The starting design was an antibody Fv seated against the helices and an adjoining strand of a FeoA domain from Bacillota.

Target sequence: MNVAQAKVGVSYIVNKINLTGALERRLEMLGMTSGVKLEVLNKKNHGAVILKVRGTRFAVGREIAEAIEIGGNKDE

Starting design: VH: EVQLQESGAELMKPGASVKISCKATGYTFTSFFIEWIKQRPGHSLEWIGEINPKTGKTYYNEKVKGKVTFTADASSNTAYMQLSSLTSEDSAVYYCARLLFDSAYWGQGTTLTVSS VL: DIELTQSPATLSVTPGDSVSLSCRASQSVGSVLHWYQQKSHESPRLLIKYASSRASGIPSRFSGSGSGTDFTLSINSVETEDFGVYFCQQIYGDVITFGGGTKLDIK

The predicted pose of the binder on its target:
């Protein structure tokens, strides 16, 4: 599944990021790499998703959210 | 509050080198790229490249390769851009910036004038 | 590199007019396109993120639309504070690029 399909208030494990170039390296800079926990804080109209990774909150648009594969959700 | 403070204006002669600084406050310096952008008078913004302040890894626009060198000092929360072999084409305002998917923070700009 | 072509280069309007500014990408950037405003002697200010989402504090008279290669920034009822230069920017490709800008002038 991907971040666009994720449920608000649930934490997931990043499986794969299907992006290249500047988008990929910006996500990696924020600590979003395979095996890292992310928390879905909110979803907005138009498909934007508000995430928290390693204490940093940021929003990604629909296309970026669809490119972040997640799984192994451990809702704690 | 995120702030990027650049060093002051520079007046340089052709052939010299200059180092522009960008001090970051209000956030964890090593968690975000620092971007460098050039704006010549009457021209648009041109991305020069970026540095990962945690690792020191750099990405340069190929058009400026060999002209610029980026460094970062995590102990002082400061990024640097060095320009070498200055020509009049290097006269511009240089911005440091923190650009992300959903936010942008810009320094105030450093004006570089190269004249003989 | 992904080229961004803005048109028109200059747009002269009277306060109260509604205007549209165009940005065209040389290849698809999806909706990962941002708009900035730059006033004389100032740093750029983020207006619109992801083609259509207003940044914090941006008045509702600013709106953005488009996806893929064709994007539009619209300003309903231009105010005197809106005059300046507008740039589009993409972060989709390996090289971050900006459009050439549209200068919004008072008529």

Numbering runs sequentially along each chain. The structures were modeled, and every effect on binding described here is a prediction.

At the center, heavy-chain F101 of CDR-H3 lay against target L23, R26, L27, F58, V60 and I64. Heavy-chain E35 formed a salt bridge with target R26, and heavy-chain E50 with both R25 and R26. Light-chain Y50 covered the target around G61, while CDR-L1 reached E63.

The first variant combined heavy-chain F101V with light-chain S31R/I96F, and its predicted hold on the target was looser. Valine reached only target I64, leaving most of the hydrophobic patch uncovered. Light-chain R31 added contact with target H46 and F96 with A22 and R26, but hydrogen bonds to G61 and R25 disappeared. Losing the central ring was a plausible cause, though it was not tested alone.

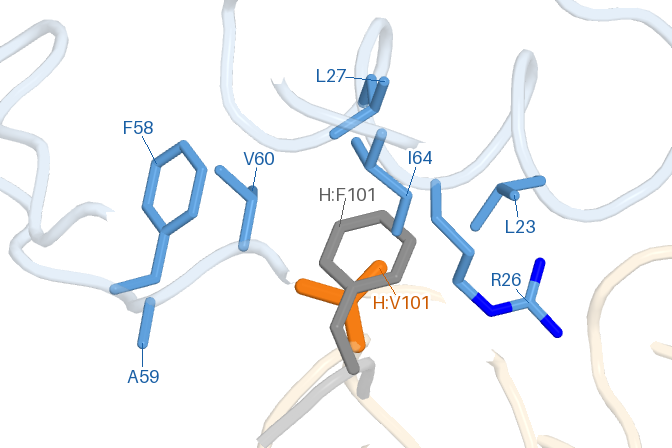
Heavy-chain F101V beside target L23, R26, L27, F58, V60 and I64, with the old side chain gray, the new one orange and the target blue. Only one of the repeated predictions is pictured each time, with dashes for its possible hydrogen bonds; a bond that most other predictions lack is treated as absent in the text.

When light-chain Y92H was introduced, predicted binding improved, and this became the baseline. Histidine rested against target L23 in CDR-L3 just as tyrosine had, so the contacts offered no clear explanation.

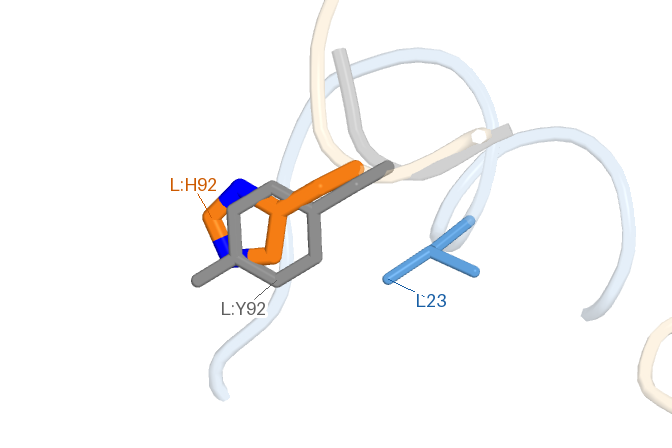
Light-chain Y92H beside target L23.

With heavy-chain F33Y and light-chain I91A/G93S applied, binding was expected to weaken. Tyrosine kept the CDR-H1 contacts with target R25, R26 and M29. In CDR-L3, however, alanine only grazed target L23, where isoleucine had packed, and backbone hydrogen bonds from positions 93 and 94 to target A22 and R25 were lost. That suggested a less snug light-chain loop, without singling out one edit.

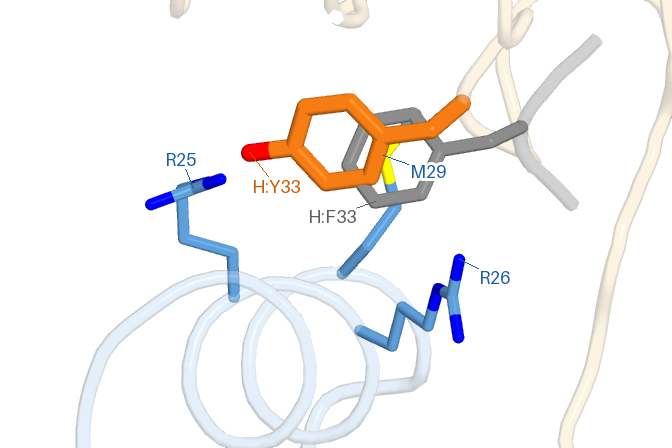
Heavy-chain F33Y beside target R25, R26 and M29.

After light-chain Y50H/S53D/G93E, the modeled Fv held the target more loosely than the baseline did. H50 kept the hydrogen bond to the target G61 backbone but traded contact with I64 for V60. D53 remained peripheral, and E93 preserved the backbone bond to target A22. Light-chain D94 gained a salt bridge to target R25, which apparently did not offset the losses, including heavy-chain F101 leaving target F58 and light-chain S31 losing its backbone bond to E63.

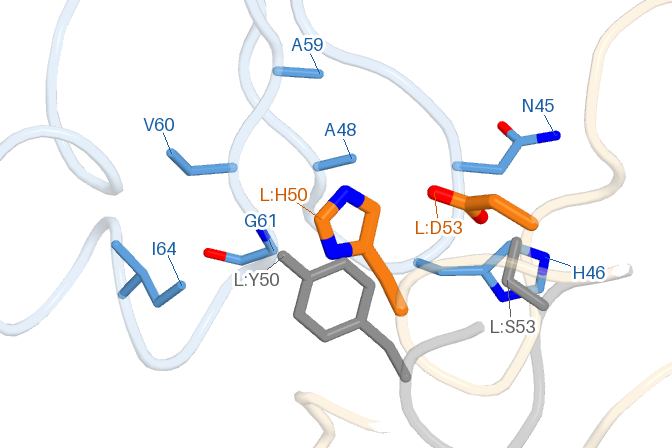
Light-chain Y50H/S53D near target N45, H46, A48, V60, G61 and I64.

The prediction for heavy-chain F33I with light-chain G30L/D94T was a loss. Light-chain L30 settled against target E63, and T94 kept the backbone bond to R25. Heavy-chain I33 retained target R25 and M29 but lost R26, perhaps because a side chain branched so close to the backbone fitted less well.

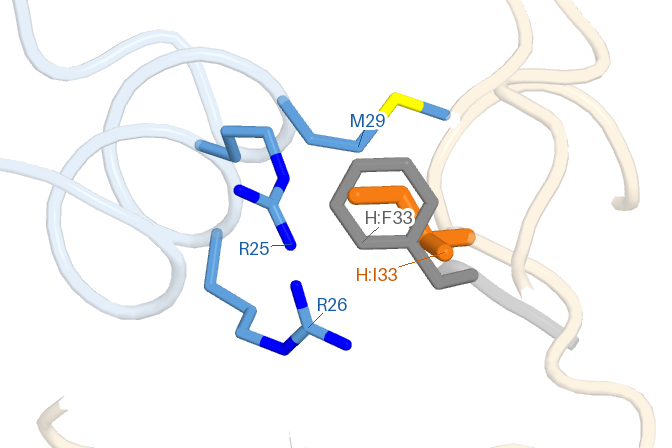
Heavy-chain F33I beside target R25, R26 and M29.

Heavy-chain F33L alone left the predicted hold neither tighter nor looser, and was set aside. Leucine reached target R25, R26 and M29 as phenylalanine had. The position therefore seemed to need no aromatic ring, provided it covered the methionine and the aliphatic stems of the arginines.

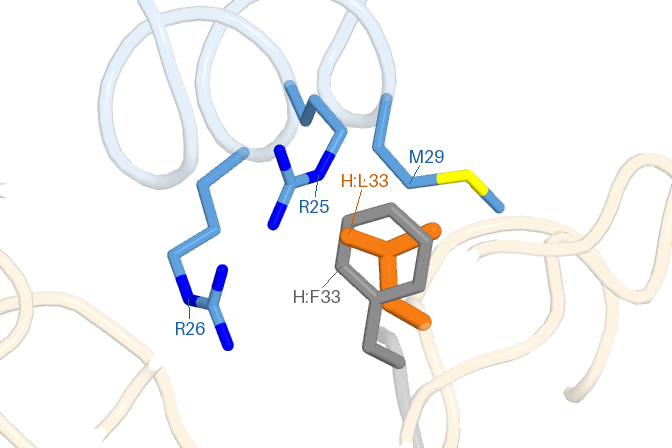
Heavy-chain F33L beside target R25, R26 and M29.

When heavy-chain L100F went into the baseline, computed binding held steady, and leucine stayed. The ring added target F58 to this CDR-H3 position's contacts with R26 and L30. Meanwhile heavy-chain F32 left target L30 and light-chain Y50 lost its hydrogen bond to G61, so gains and losses may have canceled.

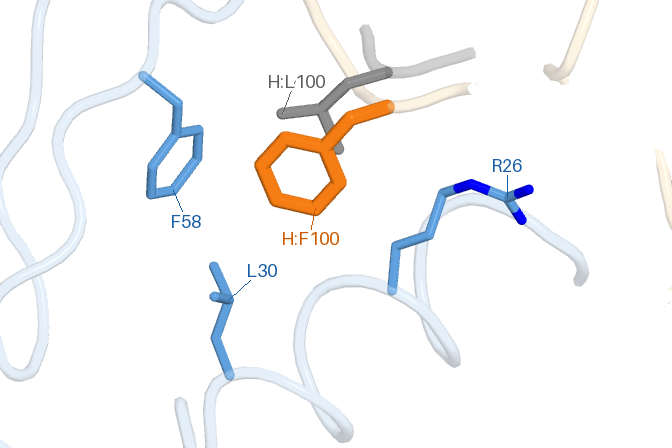
Heavy-chain L100F beside target R26, L30 and F58.

With heavy-chain L100K, predicted binding fell sharply. No reliable bound arrangement emerged, so there were no new contacts to inspect. Lysine would have brought a positive charge next to target R26 and the nonpolar L30, a likely mismatch where leucine and phenylalanine both fitted.

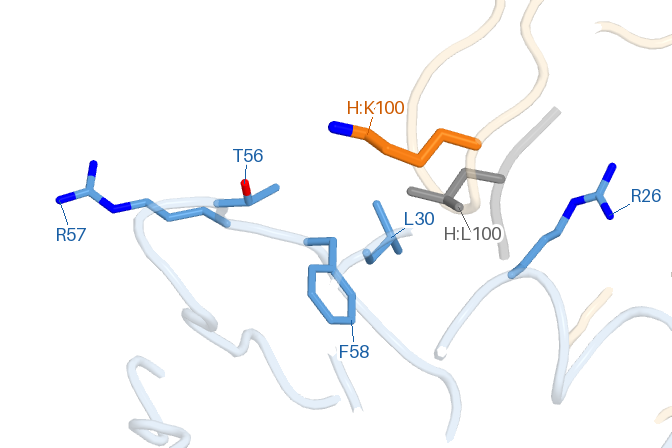
Heavy-chain L100K near target R26, L30, T56, R57 and F58.

After heavy-chain S31N/Y59V/F101I, the Fv was predicted to hold far more loosely, and its placement was again uncertain. S31 had only skimmed the target, but Y59 had supported target R25 and F101 had covered the hydrophobic patch. Shrinking both aromatics probably removed too much packing, although the edits could not be separated.

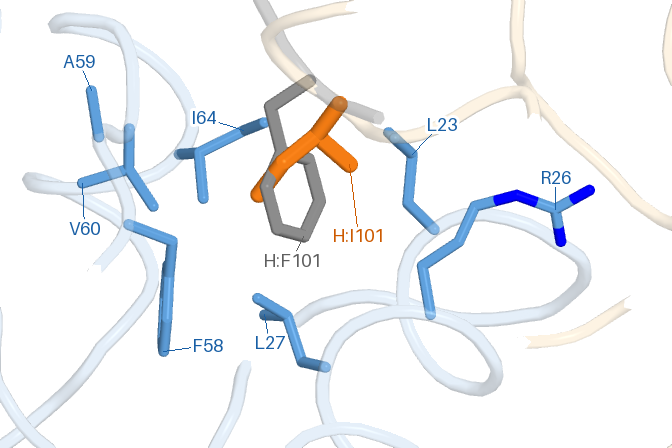
Heavy-chain F101I near target L23, R26, L27, F58, V60 and I64.

The computed result for light-chain G30Y was a loss. Tyrosine lay against target E63, which glycine had hardly reached, but neighboring light-chain S31 lost its backbone hydrogen bond to that glutamate. The new packing may have come at the expense of the loop's existing fit.

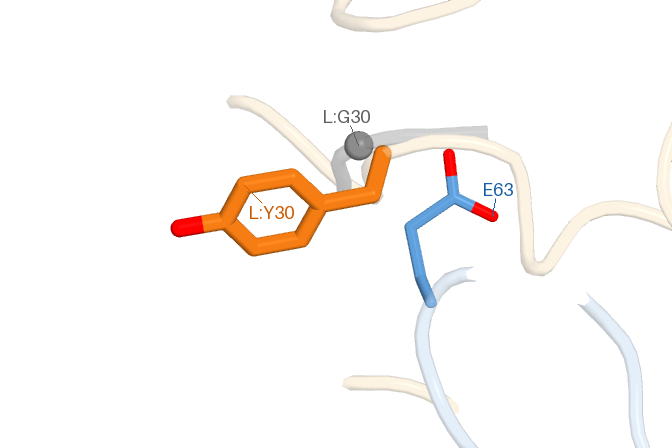
Light-chain G30Y beside target E63.

Heavy-chain N52G made the predicted hold much looser, with no dependable model of the complex. Asparagine had rested on target M29. Glycine removed that side chain and may also have made CDR-H2 more flexible, since one small contact hardly explained so large an effect.

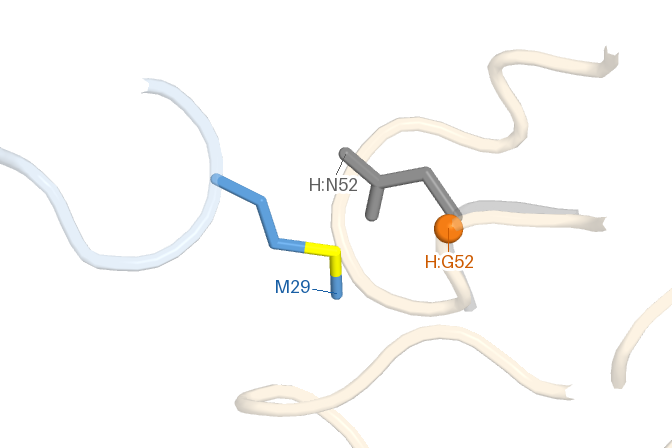
Heavy-chain N52G near target M29, with the variant superimposed on the earlier design's pose.

When heavy-chain S31R was introduced, predicted binding stayed about level, and the edit was not kept. Arginine hydrogen-bonded to target T56, which serine had merely brushed. At the interface rim, such a bond may do little more than replace one to water.

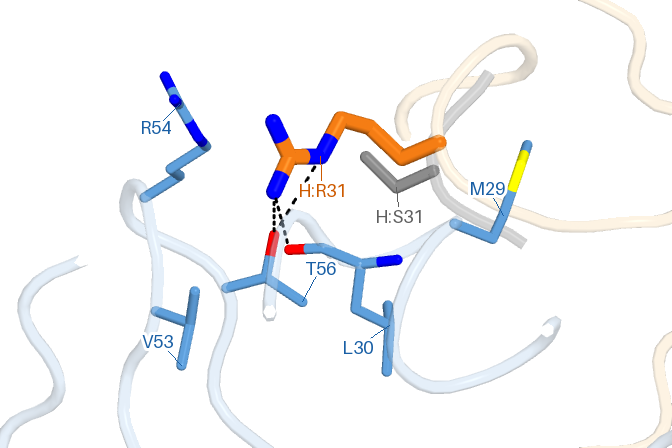
Heavy-chain S31R near target M29, L30, V53, R54 and T56.

With heavy-chain S31T/L99F and light-chain H92Y applied, binding was predicted to strengthen, and all three edits entered the baseline. T31 packed against target T56, F99 kept leucine's backbone bond to R26, and the restored Y92 still met L23. Heavy-chain F32 gained target M29 as N52 lost it, and light-chain V32 gained target L23. Because histidine had earlier outperformed tyrosine, the heavy-chain edits were the likelier source of the gain, though neither was isolated.

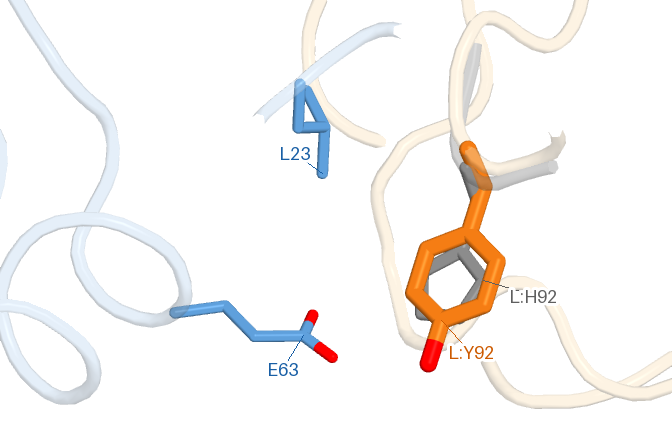
Light-chain H92Y near target L23 and E63.

After light-chain S31A, the modeled Fv held about as tightly as the baseline, which kept its serine. Alanine lost the side-chain hydrogen bond to target E63 but preserved the backbone one, suggesting that the hydroxyl contributed little.

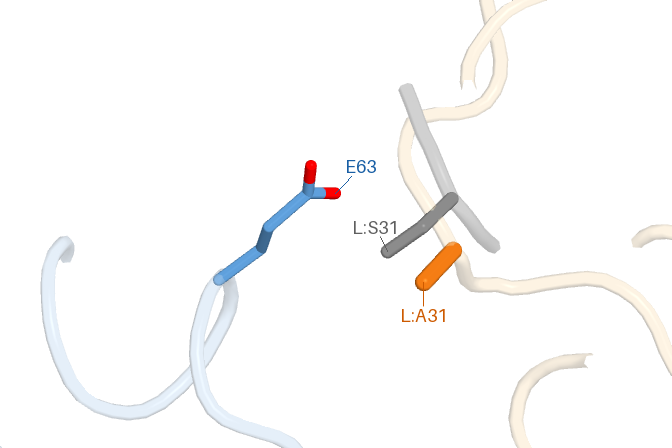
Light-chain S31A beside target E63.

The prediction for heavy-chain F33L with light-chain G30W/D94S was a gain, and this became the baseline. L33 kept target R25, R26 and M29, and S94 kept the backbone bond to R25. Tryptophan reached past target E63 to L19, a hydrophobic contact that neither leucine nor tyrosine had made, while light-chain S31 stayed bonded to E63.

Elsewhere, heavy-chain N52 regained target M29, heavy-chain D102 met F58, and light-chain V32 met I64. Heavy-chain F32 withdrew from target M29 and L30, and light-chain Y50 lost its bond to G61. With F33L neutral earlier, W30 was an attractive explanation, but S94 or the combination could also have been responsible.

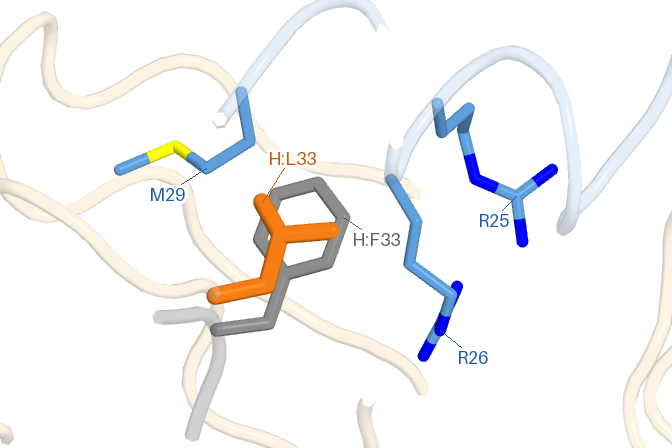
Heavy-chain F33L beside target R25, R26 and M29.

Light-chain Y92I left the predicted hold essentially unchanged and was not adopted. Isoleucine packed against target L23, which tyrosine by then only skirted. Heavy-chain E50 added packing with target R25, while F101 lost I64, in what looked like an even exchange.

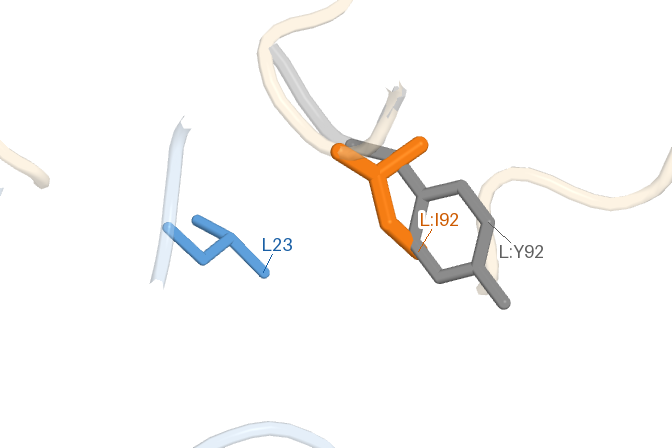
Light-chain Y92I beside target L23.

The best design overall carried heavy-chain S31T/F33L/L99F and light-chain G30W/D94S. It was predicted to bind far better than the start, with a confidently modeled interface.

Final design: VH: EVQLQESGAELMKPGASVKISCKATGYTFTTFLIEWIKQRPGHSLEWIGEINPKTGKTYYNEKVKGKVTFTADASSNTAYMQLSSLTSEDSAVYYCARFLFDSAYWGQGTTLTVSS VL: DIELTQSPATLSVTPGDSVSLSCRASQSVWSVLHWYQQKSHESPRLLIKYASSRASGIPSRFSGSGSGTDFTLSINSVETEDFGVYFCQQIYGSVITFGGGTKLDIK

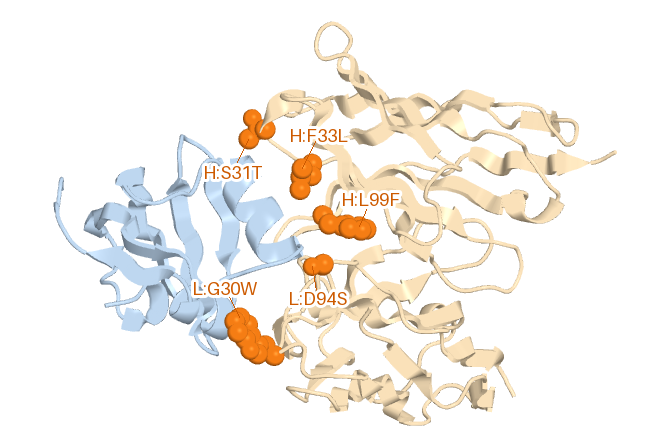
The final complex, with the target pale blue, the binder pale orange and side chains that differ from the start as orange spheres.

Taken together, the predictions favored a hydrophobic center, with phenylalanine at heavy-chain 101 over target L23, L27, F58, V60 and I64, and leucine or phenylalanine at 100 beside target L30. Target R25 and R26 were met by heavy-chain E35 and E50, never varied, along with Y59 and backbone bonds from heavy-chain 99 and light-chain 94. Leucine or phenylalanine at heavy-chain 33 and asparagine at 52 suited the surface around target M29. On the light chain, the favored arrangement kept Y50 over target G61 and I64, I91 on L23, and backbone bonds to A22 and E63, with W30 extending to L19. Heavy-chain 31 and light-chain 31 and 92 allowed some latitude.

The predictions argued most clearly against lysine at heavy-chain 100, glycine at heavy-chain 52 and tyrosine at light-chain 30. Smaller branched residues at heavy-chain 101 also looked unfavorable, though they were only seen alongside other edits.